# Stepwise replacements in a minibinder against pneumococcal lytic amidase

The target is lytic amidase (N-acetylmuramoyl-L-alanine amidase) from Streptococcus pneumoniae.

Target sequence: MLADRWKKHTDGNWYYFDQSGEMATGWKKIADKWYYFDVEGAMQTGWVKYKDTWYYLDAKEGAMVSNAFIQSADGTGWYYLKLDGTLADKPEFTVEPDGLITVK

Starting binder sequence: QPPADFVINIDDFPSDPSGQRRSLKRLIDRLARRSGRHGARVRRKADAALERFLRRTSGRLSDEQIRELIFRILRVVEEIARSQ

In silico complex, binder last:
């Protein structure tokens, strides 16, 4: 019953159990999307720091966000999450004199 | 007062040129509505940046081009917010 399935516990948290029935902890790829579970198995949402690098997990569904801009909490700025889901330190864009944008 | 998270996911943009352009216009409208008294200025400057870019492209925008365009639009919003 618990194999390879999502379960919402009465504590309000989501848990995932693999085909063997083991509870997911840490990073897990489920149906081609990445999720992060704490040591007690609870799916995390929002900002998560892992090995000195920031990631963002969708507030509703918990899937790792990538290739996206996210507004800062105070509304004054924007963060970019790269294709691998990691927070970019700064924009890596080049604007050509004729207005053509080149990404490095 | 801003809502919780405001996320602009490049992967959610449609694949056809008309749909991409409509999505960019809708993004500008969302940003303008969130800019308080600066909304009209945000809309005007962001629309100008978008149209300037589009004059140089005639087909489908790549994910890279969409990312660069969004970045430029967001810088317009930030510049206006800083100017108060």
């Amino acid at each position: 019953m618990l194999a390879d399935r999502w379960k919402k516990h009465t504590d309000g948290n989501w848990y995932y159990f693999d085909q063997s029935g083991e509870m997911a902890t840490g990073w897990k790829k489920i149906a081609d999307k990445w999720y992060y579970f704490d040591v007690e198995g609870a799916m995390q949402t929002g900002w998560v720091k892992y090995k000195d690098t920031w990631y963002y997990l969708d507030a509703k569904e918990g899937a790792m966000v990538s290739n996206a801009f996210i507004q800062s909490a105070d509304g004054t700025g924007w963060y970019y999450l790269k294709l691998d889901g990691t927070l970019a330190d700064k924009p890596e864009f080049t604007v050509e004199p004729d207005g053509l944008i080149t990404v490095k | 007062q801003p809502p919780a998270d405001f996320v602009i996911n490049i992967d959610d943009f449609p694949s056809d040129p008309s749909g991409q352009r409509r999505s960019l216009k809708r993004l500008i409208d969302r940003l303008a509505r969130r800019s308080g008294r600066h909304g009209a200025r945000v809309r005007r400057k962001a629309d100008a940046a978008l149209e300037r870019f589009l004059r140089r492209t005639s087909g489908r925008l790549s994910d890279e081009q969409i990312r660069e365009l969004i970045f430029r639009i967001l810088r317009v919003v930030e510049e206006i917010a800083r100017s108060q």

Nothing here is measured in a laboratory: every structure and effect is a computed prediction.

Step 1. E78K replaces a glutamate in the binder's third helix that only grazes target T76, G77 and W78. The replacement is predicted to be neutral and is not kept. Lysine just brushes target T76, and so marginal a contact probably makes the charge reversal unimportant.

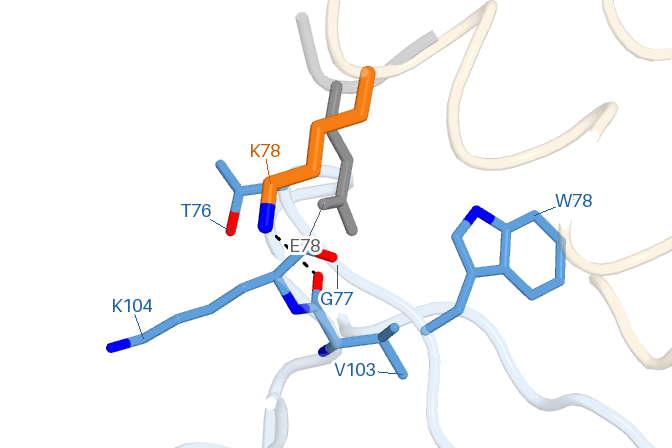
Binder E78K beside target T76, G77 and W78, with the old side chain in gray, the new one in orange and target residues in blue. Dashes in these pictures mark polar contacts in a single prediction; the text counts only contacts that most of the models share.

Step 2. D5P replaces an aspartate in the binder's N-terminal loop that hydrogen-bonds to target Y56. Predicted affinity is higher, and this becomes the working design. Proline rests against target Y56 and I70, while binder I10 gains contact with target F69. A nonpolar ring likely suits this aromatic and aliphatic patch, and may also stiffen the approach to the binder's strand.

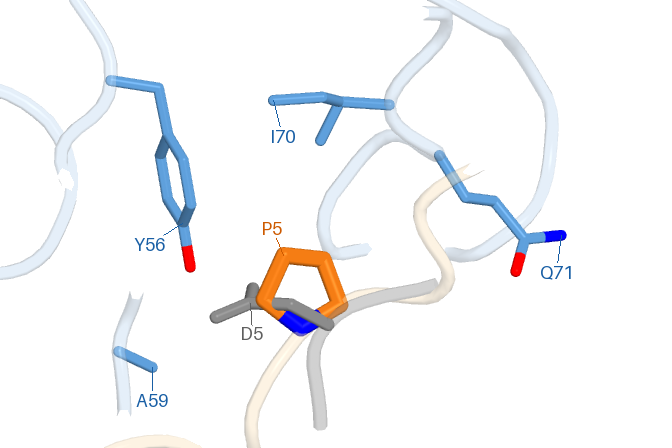
Binder D5P with target Y56, A59, I70 and Q71.

Step 3. I8V and E68V are made together. In the binder's strand, I8 pairs backbone to backbone with target F69 and leans on target W78. In the third helix, E68 lies against target F93, I101 and V103, hydrogen-bonding to the V103 backbone. Computed binding goes down, and both are dropped. V8 preserves the isoleucine's contacts, but V68 reaches only target I101, and binder E64 leaves target V103. Either shorter side chain could be responsible.

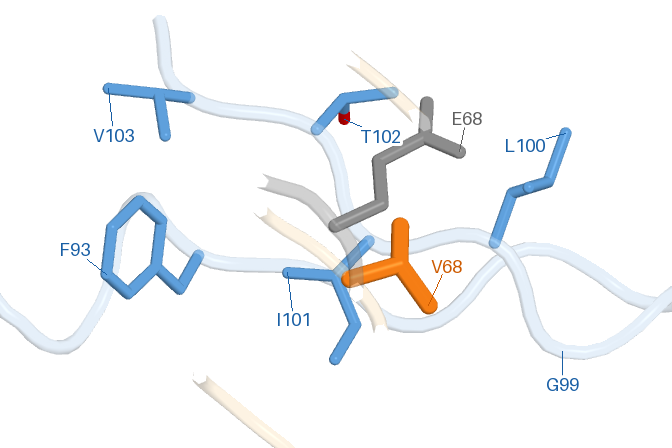
Binder E68V with target F93, I101 and V103.

Step 4. V7Y and I8Y alter the binder's strand, where V7 touches target I70 and I8 touches target W78. E78M accompanies them, replacing a glutamate that now meets target G77 and W78 and hydrogen-bonds to the W78 backbone. This variant is predicted to bind far worse and is discarded. Y7 gains target Y56, V65 and a hydrogen bond to D58, but Y8 loses W78, and M78 packs without the hydrogen bond. Poor fit at position 8 is one plausible cause.

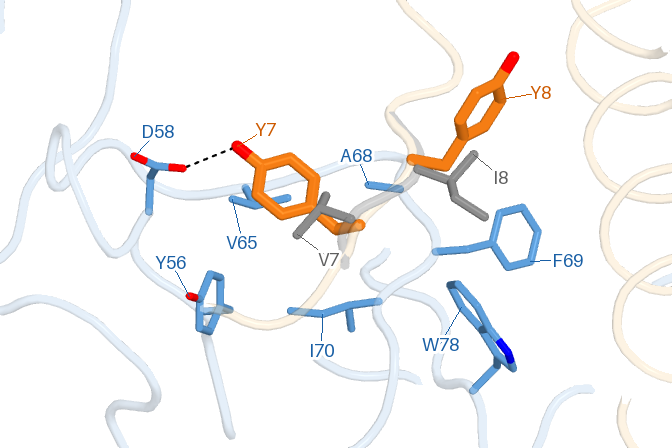
Binder V7Y and I8Y with target Y56, D58, V65, F69, I70 and W78.

Step 5. F71Y adds a hydroxyl to a third-helix ring that sits against target F69, P91 and F93. Predicted affinity is essentially unchanged, so F71 stays. Tyrosine retains only target F93, suggesting some latitude in how this ring sits.

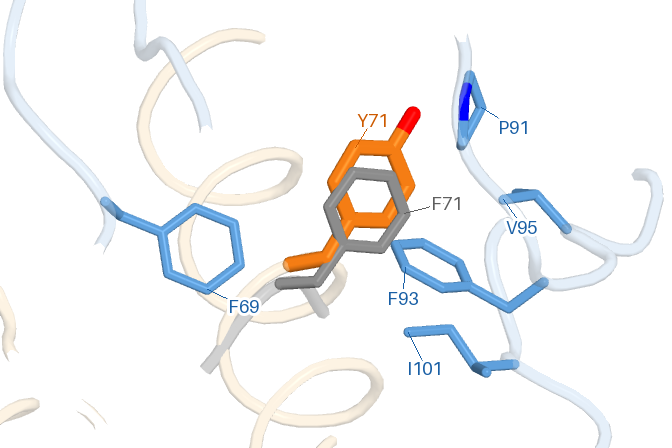
Binder F71Y with target F69, P91 and F93.

Step 6. I10E and E64D are combined. Binder I10, just beyond the strand, bonds through its backbone to target N67 and touches N67 and F69; third-helix E64 touches target V103. Computed binding falls sharply, and neither is retained. The binder adopts a different pose, with neither new residue in steady contact. A charge beside target F69 may be disruptive, although E64D could contribute.

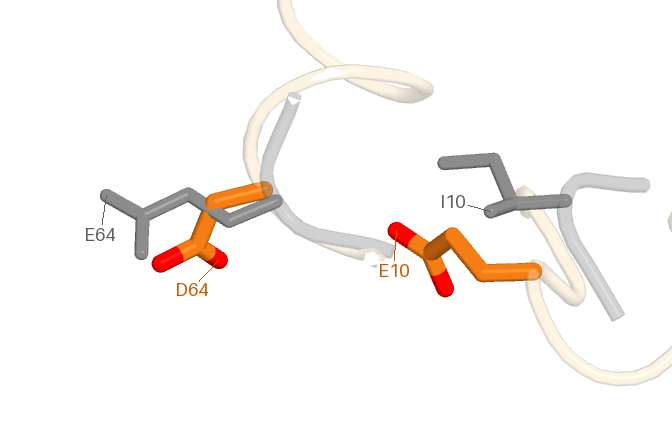
Binder I10E and E64D, with the old binder overlaid on the new pose and no target residue near enough to draw.

Step 7. P5I, I8M and E68I change the binder's contacts with target Y56 and I70, with F69 and W78, and with F93, I101 and V103, respectively. The set is predicted to be strongly deleterious and is abandoned. The complex cannot be modelled with confidence, so contacts offer no explanation.

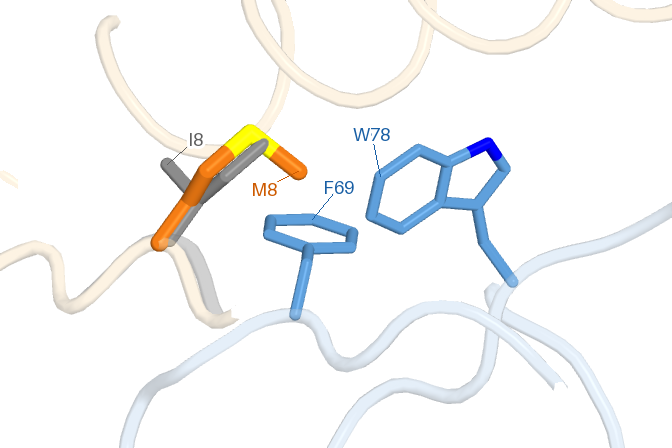
Binder I8M with target F69 and W78.

Step 8. R67H and R82M both fall in the binder's third helix. R67 hydrogen-bonds to target N67 and lies across F69, Y80 and F93, whereas R82 has no lasting contact. The pair is expected neither to help nor to hurt, and is set aside. H67 keeps target F69 and Y80, and M82 stays clear of the target. Some neighbouring contacts lapse too, yet arginine's hydrogen bond appears dispensable.

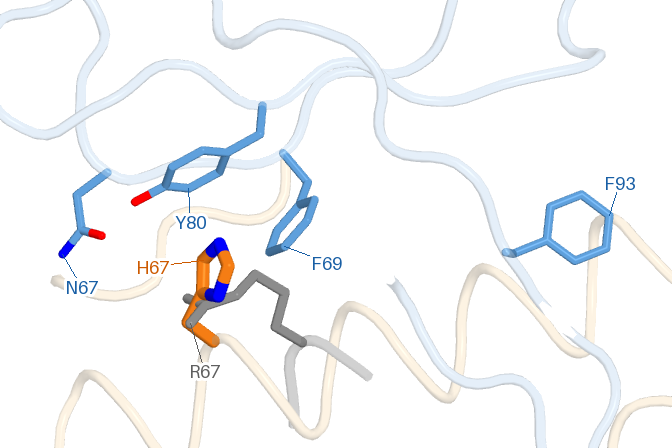
Binder R67H with target N67, F69, Y80 and F93.

Step 9. V7M replaces the binder's valine against target I70, and R67K the arginine spanning target N67, F69, Y80 and F93. Predicted affinity is much lower, and the working design stands. The pose shifts: M7 meets target T76 instead, K67 has no stable partner, and binder E64 and E68 lose packing. Keeping the positive charge at position 67 does not preserve the interface in this pair.

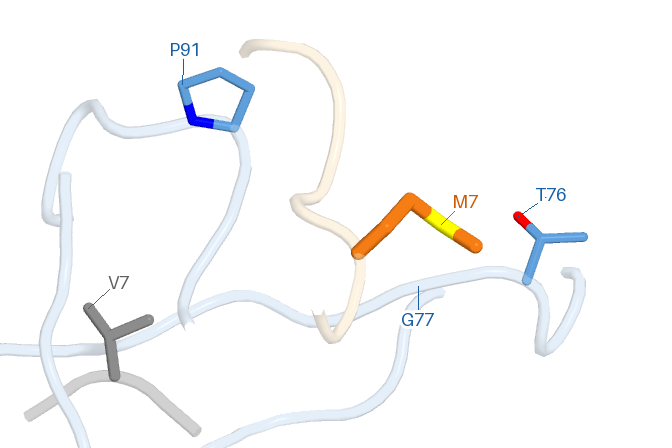
Binder V7M with target T76, G77 and P91, the old binder overlaid on the new pose.

Step 10. Q1L changes the binder's free N-terminal residue, I8V the strand residue at target F69 and W78, and R67L the arginine over target N67, F69, Y80 and F93. The combination is predicted to bind worse and is not adopted. L1 stays free and V8 keeps the old contacts; L67 covers target F69, Y80, F93 and V103 without the N67 hydrogen bond. I8V, shared with step 3, is a suspect, though the contacts do not show why.

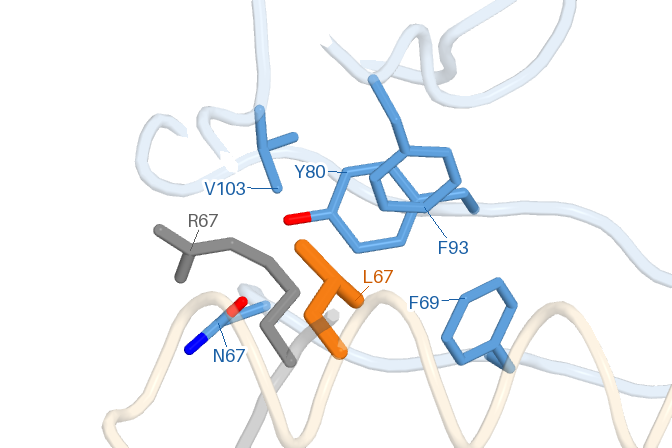
Binder R67L with target N67, F69, Y80, F93 and V103.

Step 11. I70L swaps a third-helix residue touching target F69 for its isomer. Computed binding holds about level, and isoleucine remains. Leucine also meets target F69, so either aliphatic shape seems adequate, despite lost packing at binder I10, E64 and E68.

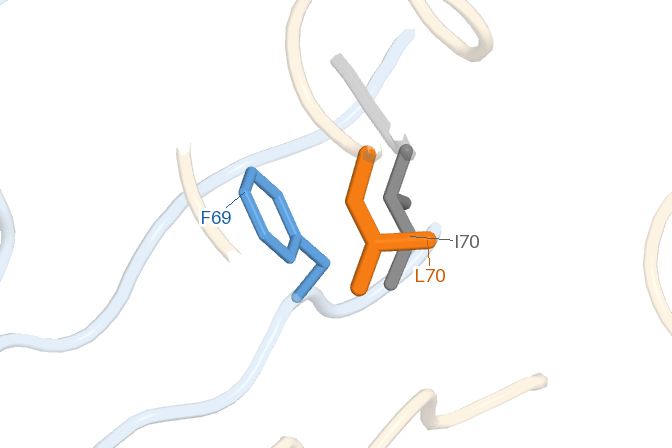
Binder I70L with target F69.

Step 12. E64Q removes the charge from the binder's glutamate beside target V103. It is predicted to be neutral and is not carried forward. Glutamine makes no persistent contact, implying that this interaction contributes little.

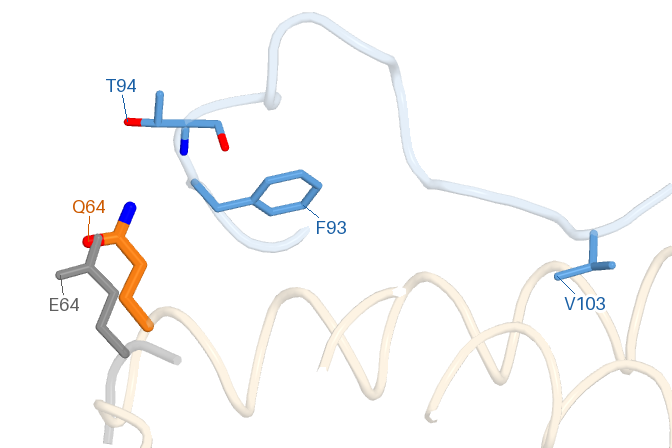
Binder E64Q with target F93, T94 and V103.

Step 13. F6M replaces a binder loop residue that bonds through its backbone to target Q71 and rests on Q71 and W78; E64A trims the side chain next to target V103. Together they are expected to help, and both enter the working design. M6 keeps the backbone bond and target W78, A64 makes no steady contact, and binder E68 leaves target F93 and I101. Methionine's flexibility or alanine's helix preference might contribute, but the contacts do not explain the gain.

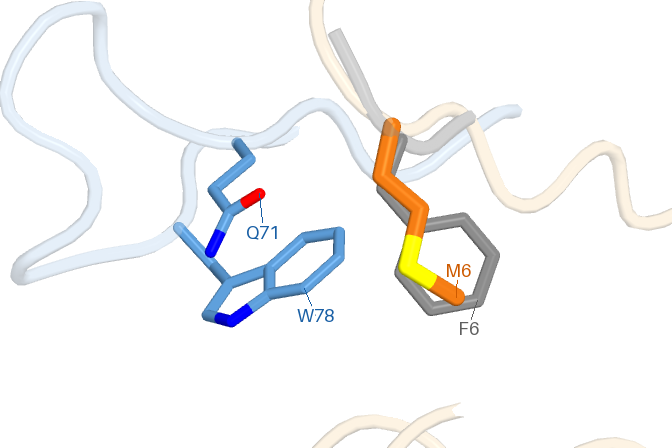
Binder F6M with target Q71 and W78.

Step 14. N9F, I10L and L74F are introduced together. The binder's strand residue N9 touches target A68, I10 meets target N67 and F69, and third-helix L74 sits against target F69 and W78. Computed binding drops steeply, and all are rejected. Those contacts survive, F9 adds target V65, and binder E68 and R72 reach target I101, while binder R67 loses its hydrogen bond. The larger rings may fit poorly, but the contacts leave the size of the loss unexplained.

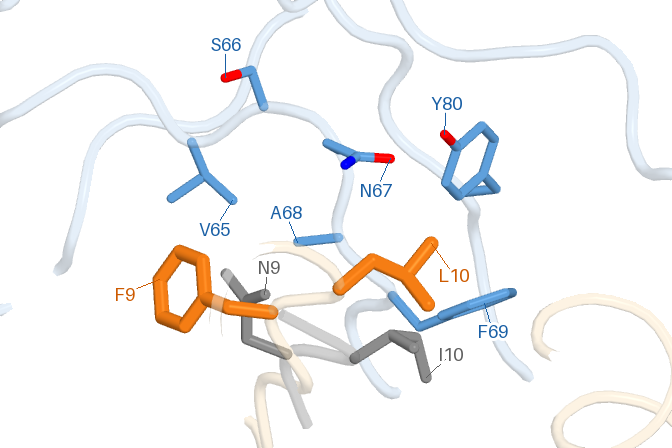
Binder I10L and N9F with target V65, N67, A68 and F69.

Step 15. E68R reverses the charge of a third-helix residue that no longer has a steady target partner. Predicted affinity stays about the same, and E68 is retained. Arginine finds no partner either, which probably accounts for the tolerance.

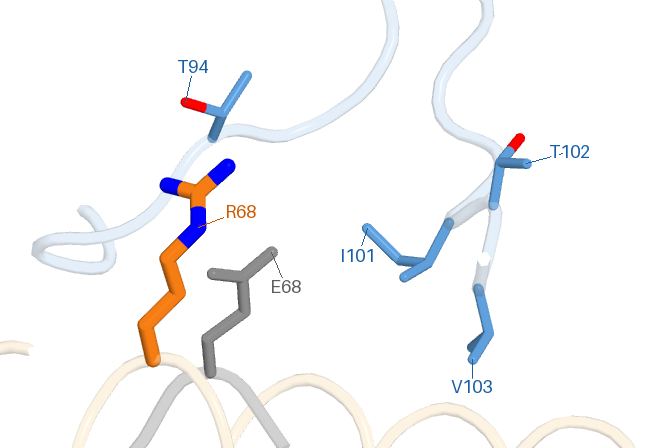
Binder E68R with target T94, I101, T102 and V103.

Step 16. P5I, M6N and I8L alter the binder's N-terminal segment. P5 touches target Y56, I70 and Q71, while M6 and I8 both contact target W78 and make backbone bonds to Q71 and F69, respectively. The variant is predicted to bind much worse and is dropped. I5 merely skims target Q71, and both N6 and binder L31 lose target W78; L8 touches F69 and W78. The backbone bonds persist, so lost nonpolar packing is the likelier cause.

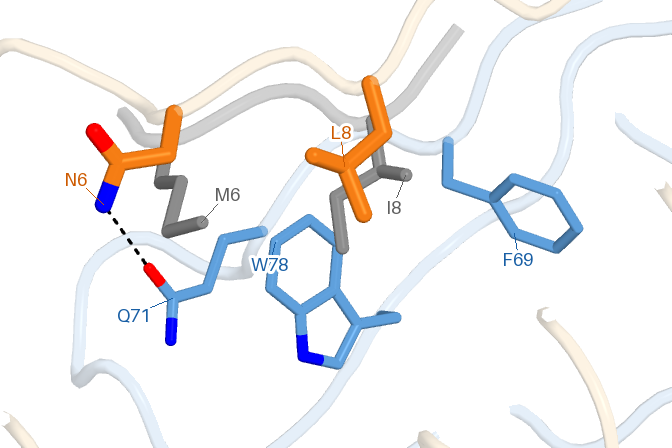
Binder I8L and M6N with target F69, Q71 and W78.

Step 17. I8Y replaces the binder's isoleucine against target W78, and R34I a first-helix arginine hydrogen-bonded to target Q71. The pair is expected to hurt severely and is not kept. Y8 holds its backbone pairing but loses W78, as in step 4, and I34 loses Q71, which binder M6 now packs against. Tyrosine may be too bulky here, though the missing arginine could also matter.

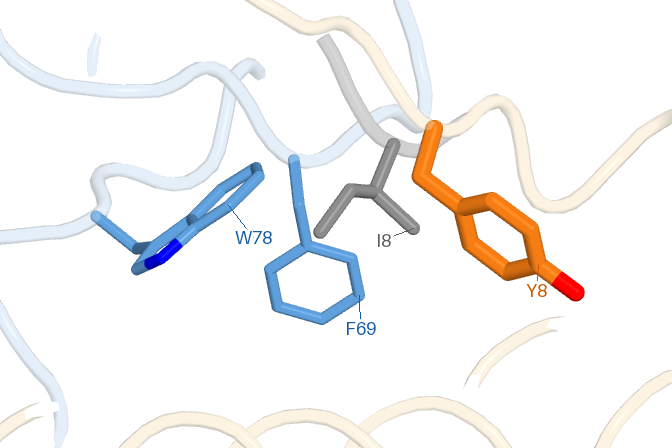
Binder I8Y with target F69 and W78.

Step 18. P2H, I10V and R67Y are combined. Binder P2 has no lasting contact, I10 meets target N67 and F69, and R67 hydrogen-bonds to target N67 and touches Y80. Computed binding goes up, and all three join the working design. H2 reaches target E96 and L100, V10 keeps N67 but releases F69, and Y67 lies against F69 and Y80. Binder M6 and D11 add packing on target Q71 and N67, respectively. An aromatic ring plausibly suits the F69 and Y80 surface, but no replacement can be credited alone.

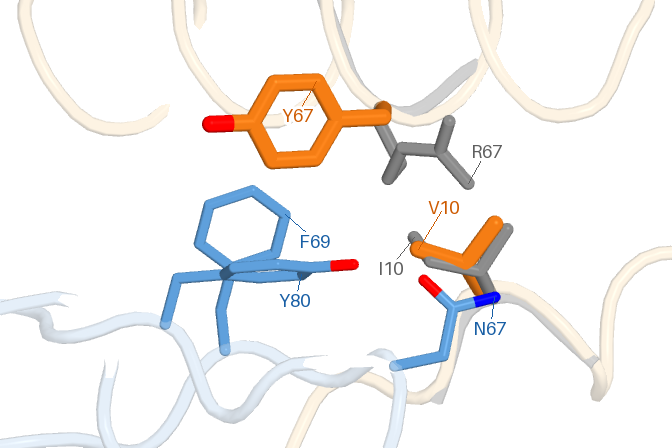
Binder R67Y and I10V with target N67, F69 and Y80, the old binder overlaid on the new pose.

The best design carries P2H, D5P, F6M, I10V, E64A and R67Y. Its interface is modelled confidently, and it is predicted to bind far better than the starting design.

Final binder sequence: QHPAPMVINVDDFPSDPSGQRRSLKRLIDRLARRSGRHGARVRRKADAALERFLRRTSGRLSDAQIYELIFRILRVVEEIARSQ

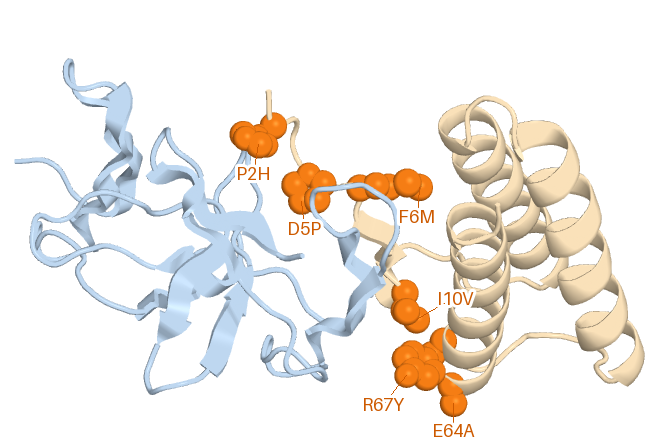
The final complex, with the target pale blue, the binder pale orange and side chains that differ from the start as orange spheres.

The predictions favor a binder that pairs with the target's strand, using the backbones of positions 6, 8 and 10 against target Q71, F69 and N67. Around this pairing they favor nonpolar side chains. Binder M6, I8, L31 and L74 cover target W78; binder Y67, I70, F71 and L74 cover target F69; and binder P5 and V7 meet target I70. Proline at position 5, also touching target Y56, is the only improvement isolated by a single replacement. Binder D11 and R34 supply hydrogen bonds to target N67 and Q71, and position 2 can reach target E96 and L100.

Binder positions 64, 68 and 78 tolerate charge changes in the backgrounds tested, and positions 70 and 71 accept close analogues. The predictions argue for keeping isoleucine at 8 and valine at 7, and against isoleucine at 5, asparagine at 6, glutamate at 10, lysine at 67 and phenylalanine at 9 or 74. These cautions all rest on combined replacements, so individual effects remain uncertain.